The target is a putative pre-16S rRNA nuclease from Clostridia: MRILGLDIGEKRIGIALSDPLGWTAQSLKTLERRGIKSDLMEIIKIINEHNIEKIVVGLPKNMNGSLGPASEKVMRFCEKLKEKTDKEIVFEDERLTTMQAERILIDADMSRKKRKGVIDSVAATFILQSYLDRNRKI

The starting binder is a 118-residue nanobody: ELQLVESGGGLVQAGGSLTVSCAASGRGFRIYIMGWSRQAPGKERELVAVIDGDGRSKYADTVKGRFTISRDNAKNTLYLQMNSLKPEDTAMYYCAAALRGVGGFNYWGQGTQVTVSG

Co-folded model of the target and the binder:
């Protein structure tokens, strides 16, 4: 029983999956966007393959907390996704900055080269991890 | 970067107890989510226990009530106390570490063998 994390971008959708115990987020894949119908079909396939119970979607709010055009595009995508699945969709605020993510990696004594490679690929995993941290069940 | 070395495996009678340990070297032990996975011959790895830096833990149903995960952040050491051992607990036990938000358990030890004879 897994939780799916989505980072819905203009060209790509980052996809992350929780571990079987629900404590860590791991990267699953990056989906190249080919149009709303095709994108939704791929996400539904993943939902079924991994027995997803819940979908966490990043919401790219402005730093003052307001919604902008990017957030509106994400919400429109999710309205279409709701038409195709009965799985719960929840939003996670994406205001964790690249600086905050890099600070976590620096605190782990990760080299600059490795940090750069990791940061480029982890938006979906940070989104899902933030949700897991706040909503941990015993 | 974090390196992990397990110890304490061995042969034990069914119903017995055993503690395995994992020594971590590298910086930042306390910021890692730590875990124990096991793999029996011919089977997939099973994540059996996880513990965060604050000591909160969770267990797979297959070991709940019998196994206890713990960590000592001052000594950079992870433990798994295994009680009421069964032959099906026979496996290679791996220490694992996950940096929060970075893609799951990416750091692994070499494993320590636990064999439960019945």
């Amino acid at each position: 029983m897994r939780i799916l994390g989505l980072d819905i971008g203009e060209k790509r959708i980052g996809i992350a999956l929780s571990d079987p115990l629900g404590w860590t987020a791991q990267s699953l894949k990056t989906l190249e966007r080919r149009g709303i119908k095709s994108d939704l079909m791929e996400i539904i396939k993943i939902i079924n393959e991994h027995n997803i119970e819940k979908i966490v979607v990043g919401l790219p709010k402005n730093m003052n907390g307001s919604l902008g055009p990017a957030s509106e595009k994400v919400m429109r995508f999710c309205e279409k996704l709701k038409e195709k699945t009965d799985k719960e969709i929840v939003f996670e605020d994406e205001r964790l900055t690249t600086m905050q993510a890099e600070r976590i990696l620096i605190d782990a004594d990760m080299s600059r080269k490795k940090r750069k490679g990791v940061i480029d690929s982890v938006a979906a995993t940070f989104i899902l991890q933030s949700y897991l941290d706040r909503n941990r069940k015993i | 970067e974090l390196q992990l070395v397990e110890s304490g495996g061995g042969l034990v009678q069914a119903g017995g107890s055993l503690t395995v340990s994992c020594a971590a070297s590298g910086r930042g032990f306390r910021i890692y989510i730590m875990g124990w996975s096991r793999q029996a011959p011919g089977k997939e790895r099973e994540l059996v226990a996880v513990i965060d830096g604050d000591g909160r833990s969770k267990y797979a149903d297959t070991v709940k009530g019998r196994f206890t995960i713990s960590r000592d952040n001052a000594k950079n050491t992870l433990y798994l106390q295994m009680n009421s051992l069964k032959p099906e607990d026979t496996a290679m036990y791996y220490c694992a570490a996950a940096l929060r938000g970075v893609g799951g358990f990416n750091y692994w030890g070499q494993g320590t063998q636990v064999t439960v004879s019945g």

The site combines a target loop and strand, Asp19 to Gln26, with helices bearing hydrophobic Ile104, Leu105, Val122 and Phe126. Charged target residues include Asp107, Asp109, Asp133 and Arg136. The nanobody meets this surface mainly through its binding loops, CDR1, CDR2 and CDR3.

Numbering runs sequentially along each chain rather than following an antibody scheme. Every structure and binding outcome here comes from computation, not experiment. Each candidate is compared with the parent sequence, the best design up to that point.

## Candidate 1

What happens on mutating tyrosine 32 to valine and glycine 103 to isoleucine?

Prediction: The modelled interface deteriorates sharply, and the parent sequence stays. Tyr32 in CDR1 only grazes target Ala108, as Gly103 in CDR3 does target Ala25 and Gln26. The candidate cannot be placed reliably, and these light contacts do not explain why.

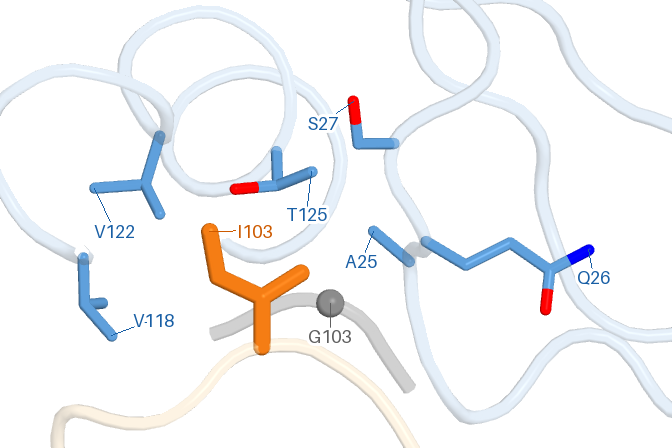
Glycine 103 to isoleucine, overlaid on the parent pose near target Ala25 and Gln26, with the old residue gray, the new orange and the target blue. Each close-up shows one of several predicted models, with close polar atoms joined by dashes; the text follows the consensus of the predictions, so the two can differ.

## Candidate 2

How about isoleucine 31 to tryptophan with arginine 56 to valine?

Prediction: This candidate is predicted to bind more weakly and is dropped. Ile31 in CDR1 rests against target Asp107 and Ala108, while Arg56 in CDR2 sits near the similarly charged target Arg136. Tryptophan's bulk may outweigh any relief of repulsion, though the new pose is uncertain.

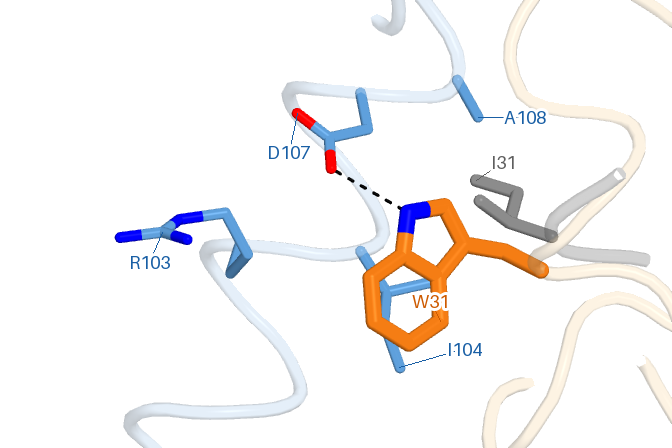
Isoleucine 31 to tryptophan, beside target Ile104, Asp107 and Ala108.

## Candidate 3

What do glycine 101 to isoleucine and phenylalanine 105 to tyrosine do in CDR3?

Prediction: The predicted effect is negative, so neither is kept. The parent's Gly101 backbone hydrogen-bonds to target Thr125, and its Phe105 lies against target Thr24. No dependable pose emerges; a branched side chain may crowd glycine's close approach.

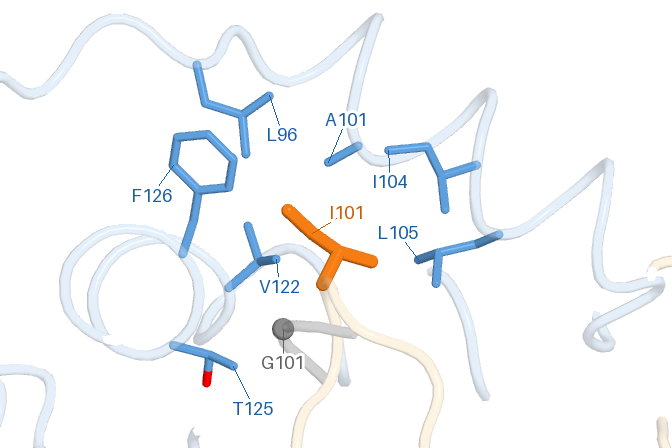
Glycine 101 to isoleucine, among target Val122, Thr125 and Phe126.

## Candidate 4

How does CDR2 respond to isoleucine 51 to leucine and arginine 56 to glutamine?

Prediction: The pair is predicted to diminish binding and is set aside. Ile51 only brushes target Trp23, and the new contacts are unresolved. Removing the positive charge near target Arg136 again brings no net benefit.

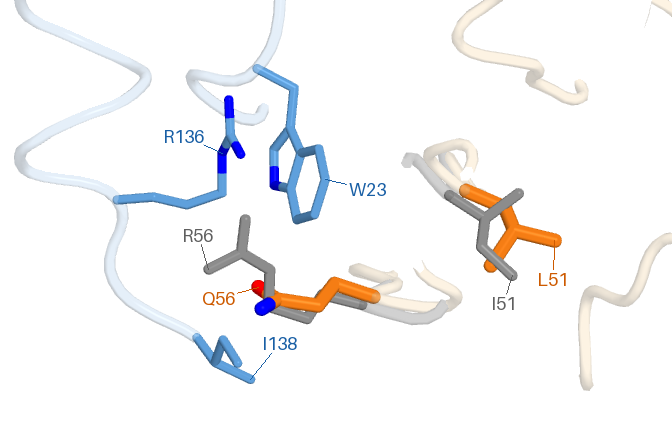
Arginine 56 to glutamine and isoleucine 51 to leucine, with target Trp23 and Arg136.

## Candidate 5

What follows from tyrosine 32 to asparagine and arginine 56 to tryptophan?

Prediction: The mutations are predicted to be tolerated, with little net change, and the parent sequence stays. Asn32 hydrogen-bonds to target Asp133, Trp56 leans on target Lys137, and binder Asp52 gains a salt bridge to target Arg136. However, binder Arg27 and Ile31 lose their packing along target Asp107 to Asp109, which may cancel the gains.

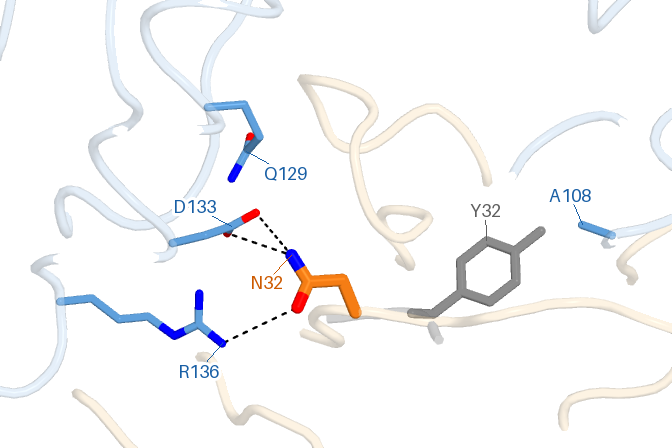
Tyrosine 32 to asparagine, near target Ala108 and Asp133.

## Candidate 6

What about glycine 28 to serine and valine 102 to isoleucine?

Prediction: This candidate is predicted to bind more tightly and becomes the parent sequence. In CDR1, Ser28 turns a glancing contact with target Asp107 into a hydrogen bond to its backbone. In CDR3, where valine only skims the helices, Ile102 nestles against target Ala101, Leu105, Val122 and Phe126. Its extra carbon plausibly fills this hydrophobic patch better, though either mutation could drive the gain.

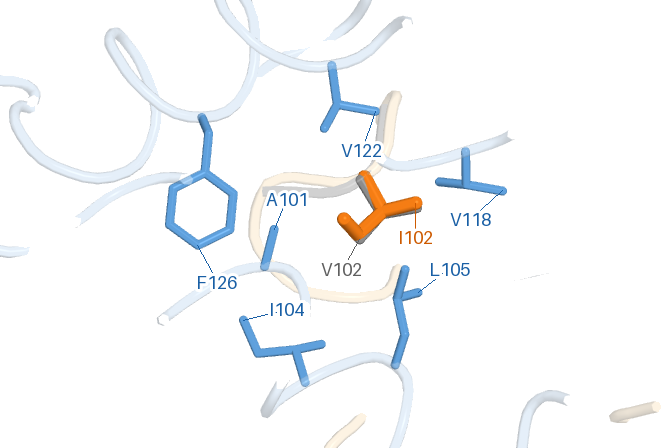
Valine 102 to isoleucine, among target Ala101, Leu105, Val122 and Phe126.

## Candidate 7

How do glycine 103 to tyrosine and asparagine 106 to serine fare in CDR3?

Prediction: The modelled interface improves, and both carry forward. Direct contacts explain little: Tyr103, like glycine, touches the target only lightly, here at Ala25 and Val118, and position 106 has no lasting contact either way. The backbone hydrogen bond from binder Gly101 moves from target Thr125 to the Phe126 backbone, suggesting that the loop settles differently.

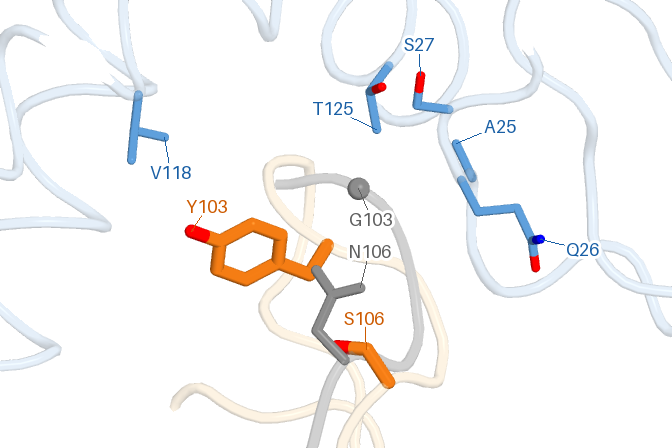
Glycine 103 to tyrosine and asparagine 106 to serine, with target Ala25, Val118 and Thr125.

## Candidate 8

What comes of serine 28 to phenylalanine and tyrosine 59 to glutamate?

Prediction: The pair is predicted to be advantageous and joins the parent sequence. Phe28 trades serine's hydrogen bond for packing against target Asp107, perhaps covering more surface with its ring. In CDR2, Glu59 gives up tyrosine's faint contact with target Leu21, so any contribution from it would seem indirect.

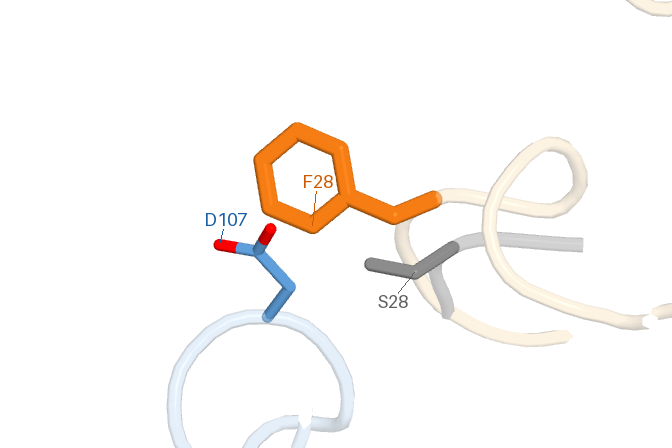
Serine 28 to phenylalanine, beside target Asp107.

## Candidate 9

What if CDR2 takes aspartate 52 to leucine and arginine 56 to tryptophan?

Prediction: The predicted effect is strongly negative, and both are discarded. In the current parent, Asp52 forms a salt bridge with target Arg136. Binder Arg56 packs against that arginine despite their like charges, and hydrogen-bonds with target Trp23 and Asp133. Hydrophobic replacements probably dismantle this polar network, although no trustworthy pose shows it.

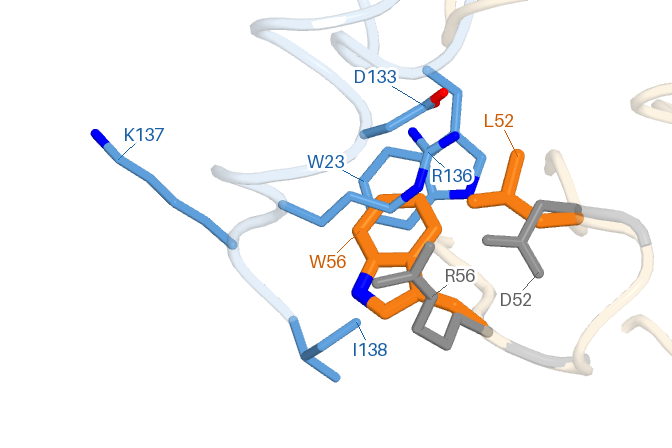
Arginine 56 to tryptophan and aspartate 52 to leucine, overlaid on the parent pose near target Trp23, Asp133 and Arg136.

## Candidate 10

How about valine 50 to tryptophan with isoleucine 102 to tyrosine?

Prediction: These mutations are predicted to be severely damaging and are not kept. Val50 in CDR2 sits against target Leu21 and Trp23, while Ile102 occupies the helical patch. The candidate finds no convincing placement, possibly because large rings overfill these spaces.

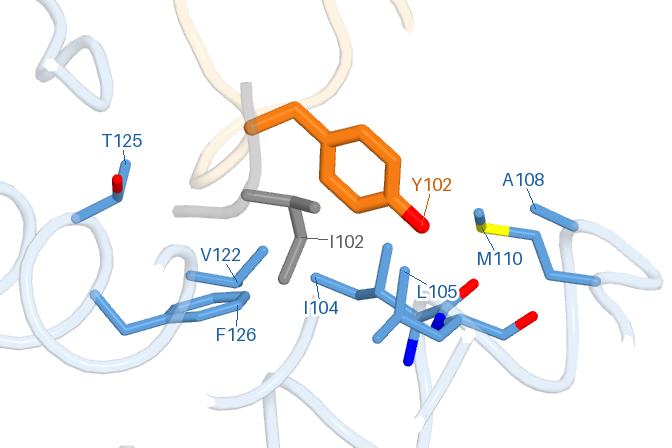
Isoleucine 102 to tyrosine, among target Leu105, Val122 and Phe126.

## Candidate 11

What do aspartate 52 to leucine and isoleucine 102 to leucine do together?

Prediction: The candidate is predicted to bind far more weakly, so the parent stands. Leu52 loses the salt bridge to target Arg136 and finds no steady partner. Leu102 merely skims target Val118, Val122 and Thr125, without isoleucine's packing. Since the two are isomers, shape appears to matter at 102, though its share of the loss is unknown.

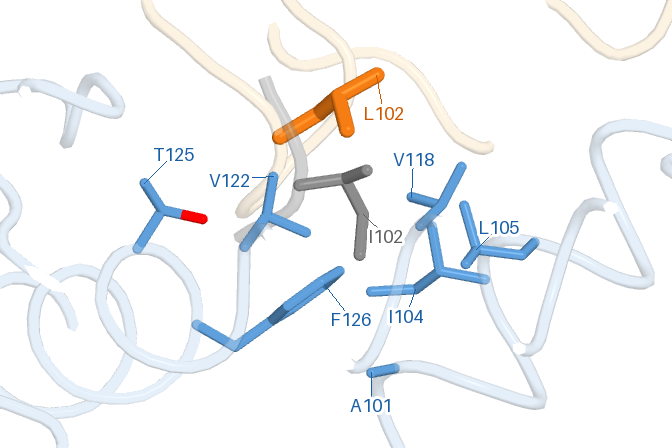
Isoleucine 102 to leucine, near target Val118, Val122 and Thr125.

## Candidate 12

How does CDR3 handle leucine 99 to aspartate and isoleucine 102 to aspartate?

Prediction: The pair is predicted to diminish binding greatly and is dropped. The parent's Leu99 covers target Ile104 and Ala108, adjoining the patch beneath its Ile102. The new pose is unreliable, but burying negative charges against nonpolar surfaces is a likely cost.

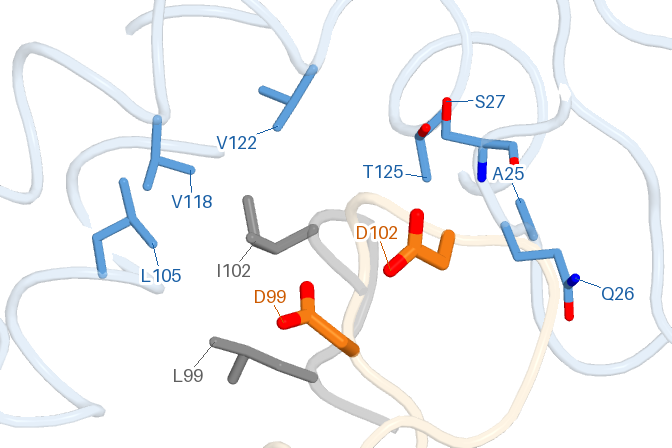
Isoleucine 102 to aspartate and leucine 99 to aspartate, overlaid on the parent pose near target Leu105, Val118 and Val122.

## Candidate 13

What results from glycine 53 to threonine and glycine 104 to glutamine?

Prediction: The modelled interface deteriorates markedly, and both glycines stay. Gly53 in CDR2 has no stable target contact, and Gly104 in CDR3 just reaches target Ala25 and Gln26. Without a credible new pose, crowding or backbone strain is only a guess.

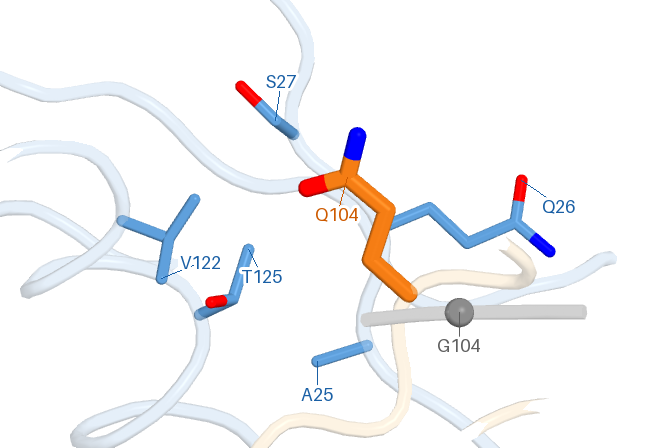
Glycine 104 to glutamine, beside target Ala25 and Gln26.

## Candidate 14

What about isoleucine 33 to threonine and lysine 58 to glycine?

Prediction: This combination is predicted to be damaging and is left behind. Both original side chains, in CDR1 and CDR2 respectively, press against target Trp23. Thr33 retains only target Thr24, and Gly58 scarcely reaches the tryptophan, probably leaving its ring less covered. The salt bridge from binder Asp52 also disappears.

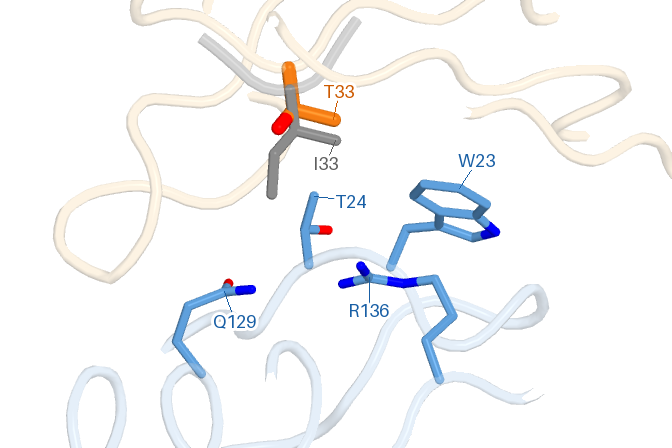
Isoleucine 33 to threonine, with target Trp23 and Thr24.

## Candidate 15

How do isoleucine 51 to leucine and arginine 100 to lysine fare?

Prediction: The candidate is predicted to bind more weakly, leaving the parent unchanged. Local contacts offer no explanation: Leu51 still brushes target Trp23, and Lys100 in CDR3 keeps the salt bridge to target Asp133. The cost may lie elsewhere, as binder Arg56 loses its hydrogen bond to target Trp23 and Ile102 its packing against target Phe126.

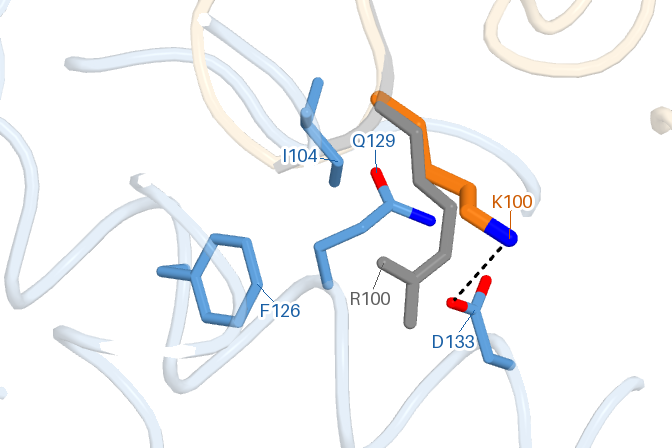
Arginine 100 to lysine, near target Gln129 and Asp133.

## Candidate 16

What happens with arginine 27 to tyrosine and glycine 104 to phenylalanine?

Prediction: The predicted effect is heavily negative, and neither is retained. Tyrosine cannot reproduce the salt bridge from Arg27 in CDR1 to target Asp109, and a ring at 104 may crowd target Ala25 and Gln26. Both ideas are tentative, since the pose is unresolved.

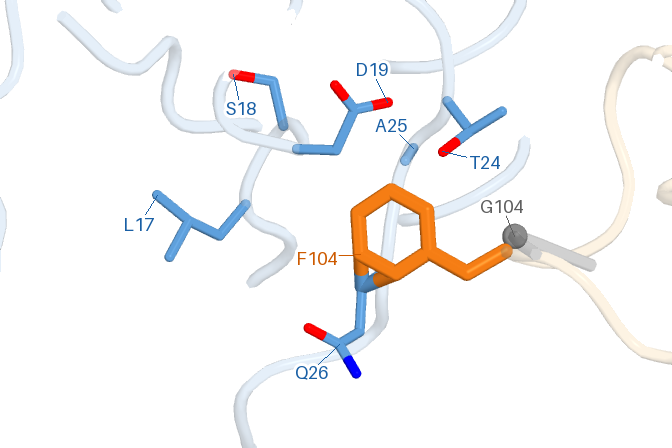
Glycine 104 to phenylalanine, beside target Thr24, Ala25 and Gln26.

## Candidate 17

What follows from arginine 27 to histidine and aspartate 52 to glutamine?

Prediction: The modelled interface deteriorates substantially, so the parent remains. His27 and Gln52 make only marginal contact with target Asp109 and Arg136, respectively. Both salt bridges vanish, suggesting that polarity is a poor substitute for complementary charge.

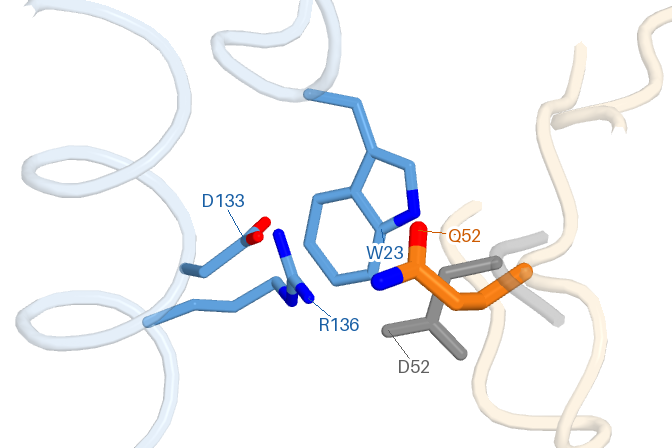
Aspartate 52 to glutamine, near target Trp23, Asp133 and Arg136.

## The resulting design

Candidate 8 is the best overall, predicted to bind far more tightly than the start: ELQLVESGGGLVQAGGSLTVSCAASGRFFRIYIMGWSRQAPGKERELVAVIDGDGRSKEADTVKGRFTISRDNAKNTLYLQMNSLKPEDTAMYYCAAALRGIYGFSYWGQGTQVTVSG

It carries Phe28, Glu59, Ile102, Tyr103 and Ser106, and its interface is modelled with confidence.

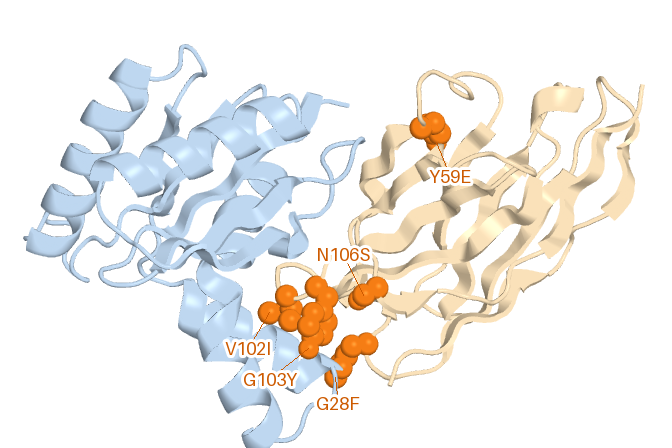
The final complex, with the target pale blue, the binder pale orange and side chains that differ from the start as orange spheres.

## What this target wants

Because mutations come in pairs, single-position preferences are inferences. The predictions favor closely fitted hydrophobic side chains against the target helices, notably binder Leu99 and Ile102, with Phe28 and Ile31 beside target Asp107. Binder Ile33, Leu47, Val50, Lys58 and Phe105 supply nonpolar surface to cover the target loop around Trp23.

They also favor complementary charges: binder Arg27, Asp52 and Arg100 opposite target Asp109, Arg136 and Asp133, respectively. Binder Arg56 appears worth keeping for its hydrogen bonds, despite its positive neighbor.

On the binder, the predictions argue against neutralizing those salt bridges, trimming positions 33 and 58, placing charge at 99 and 102, or putting large rings at 31, 50 and 102. Glycine looks safest at 101 and 104, whereas 103 can accommodate tyrosine.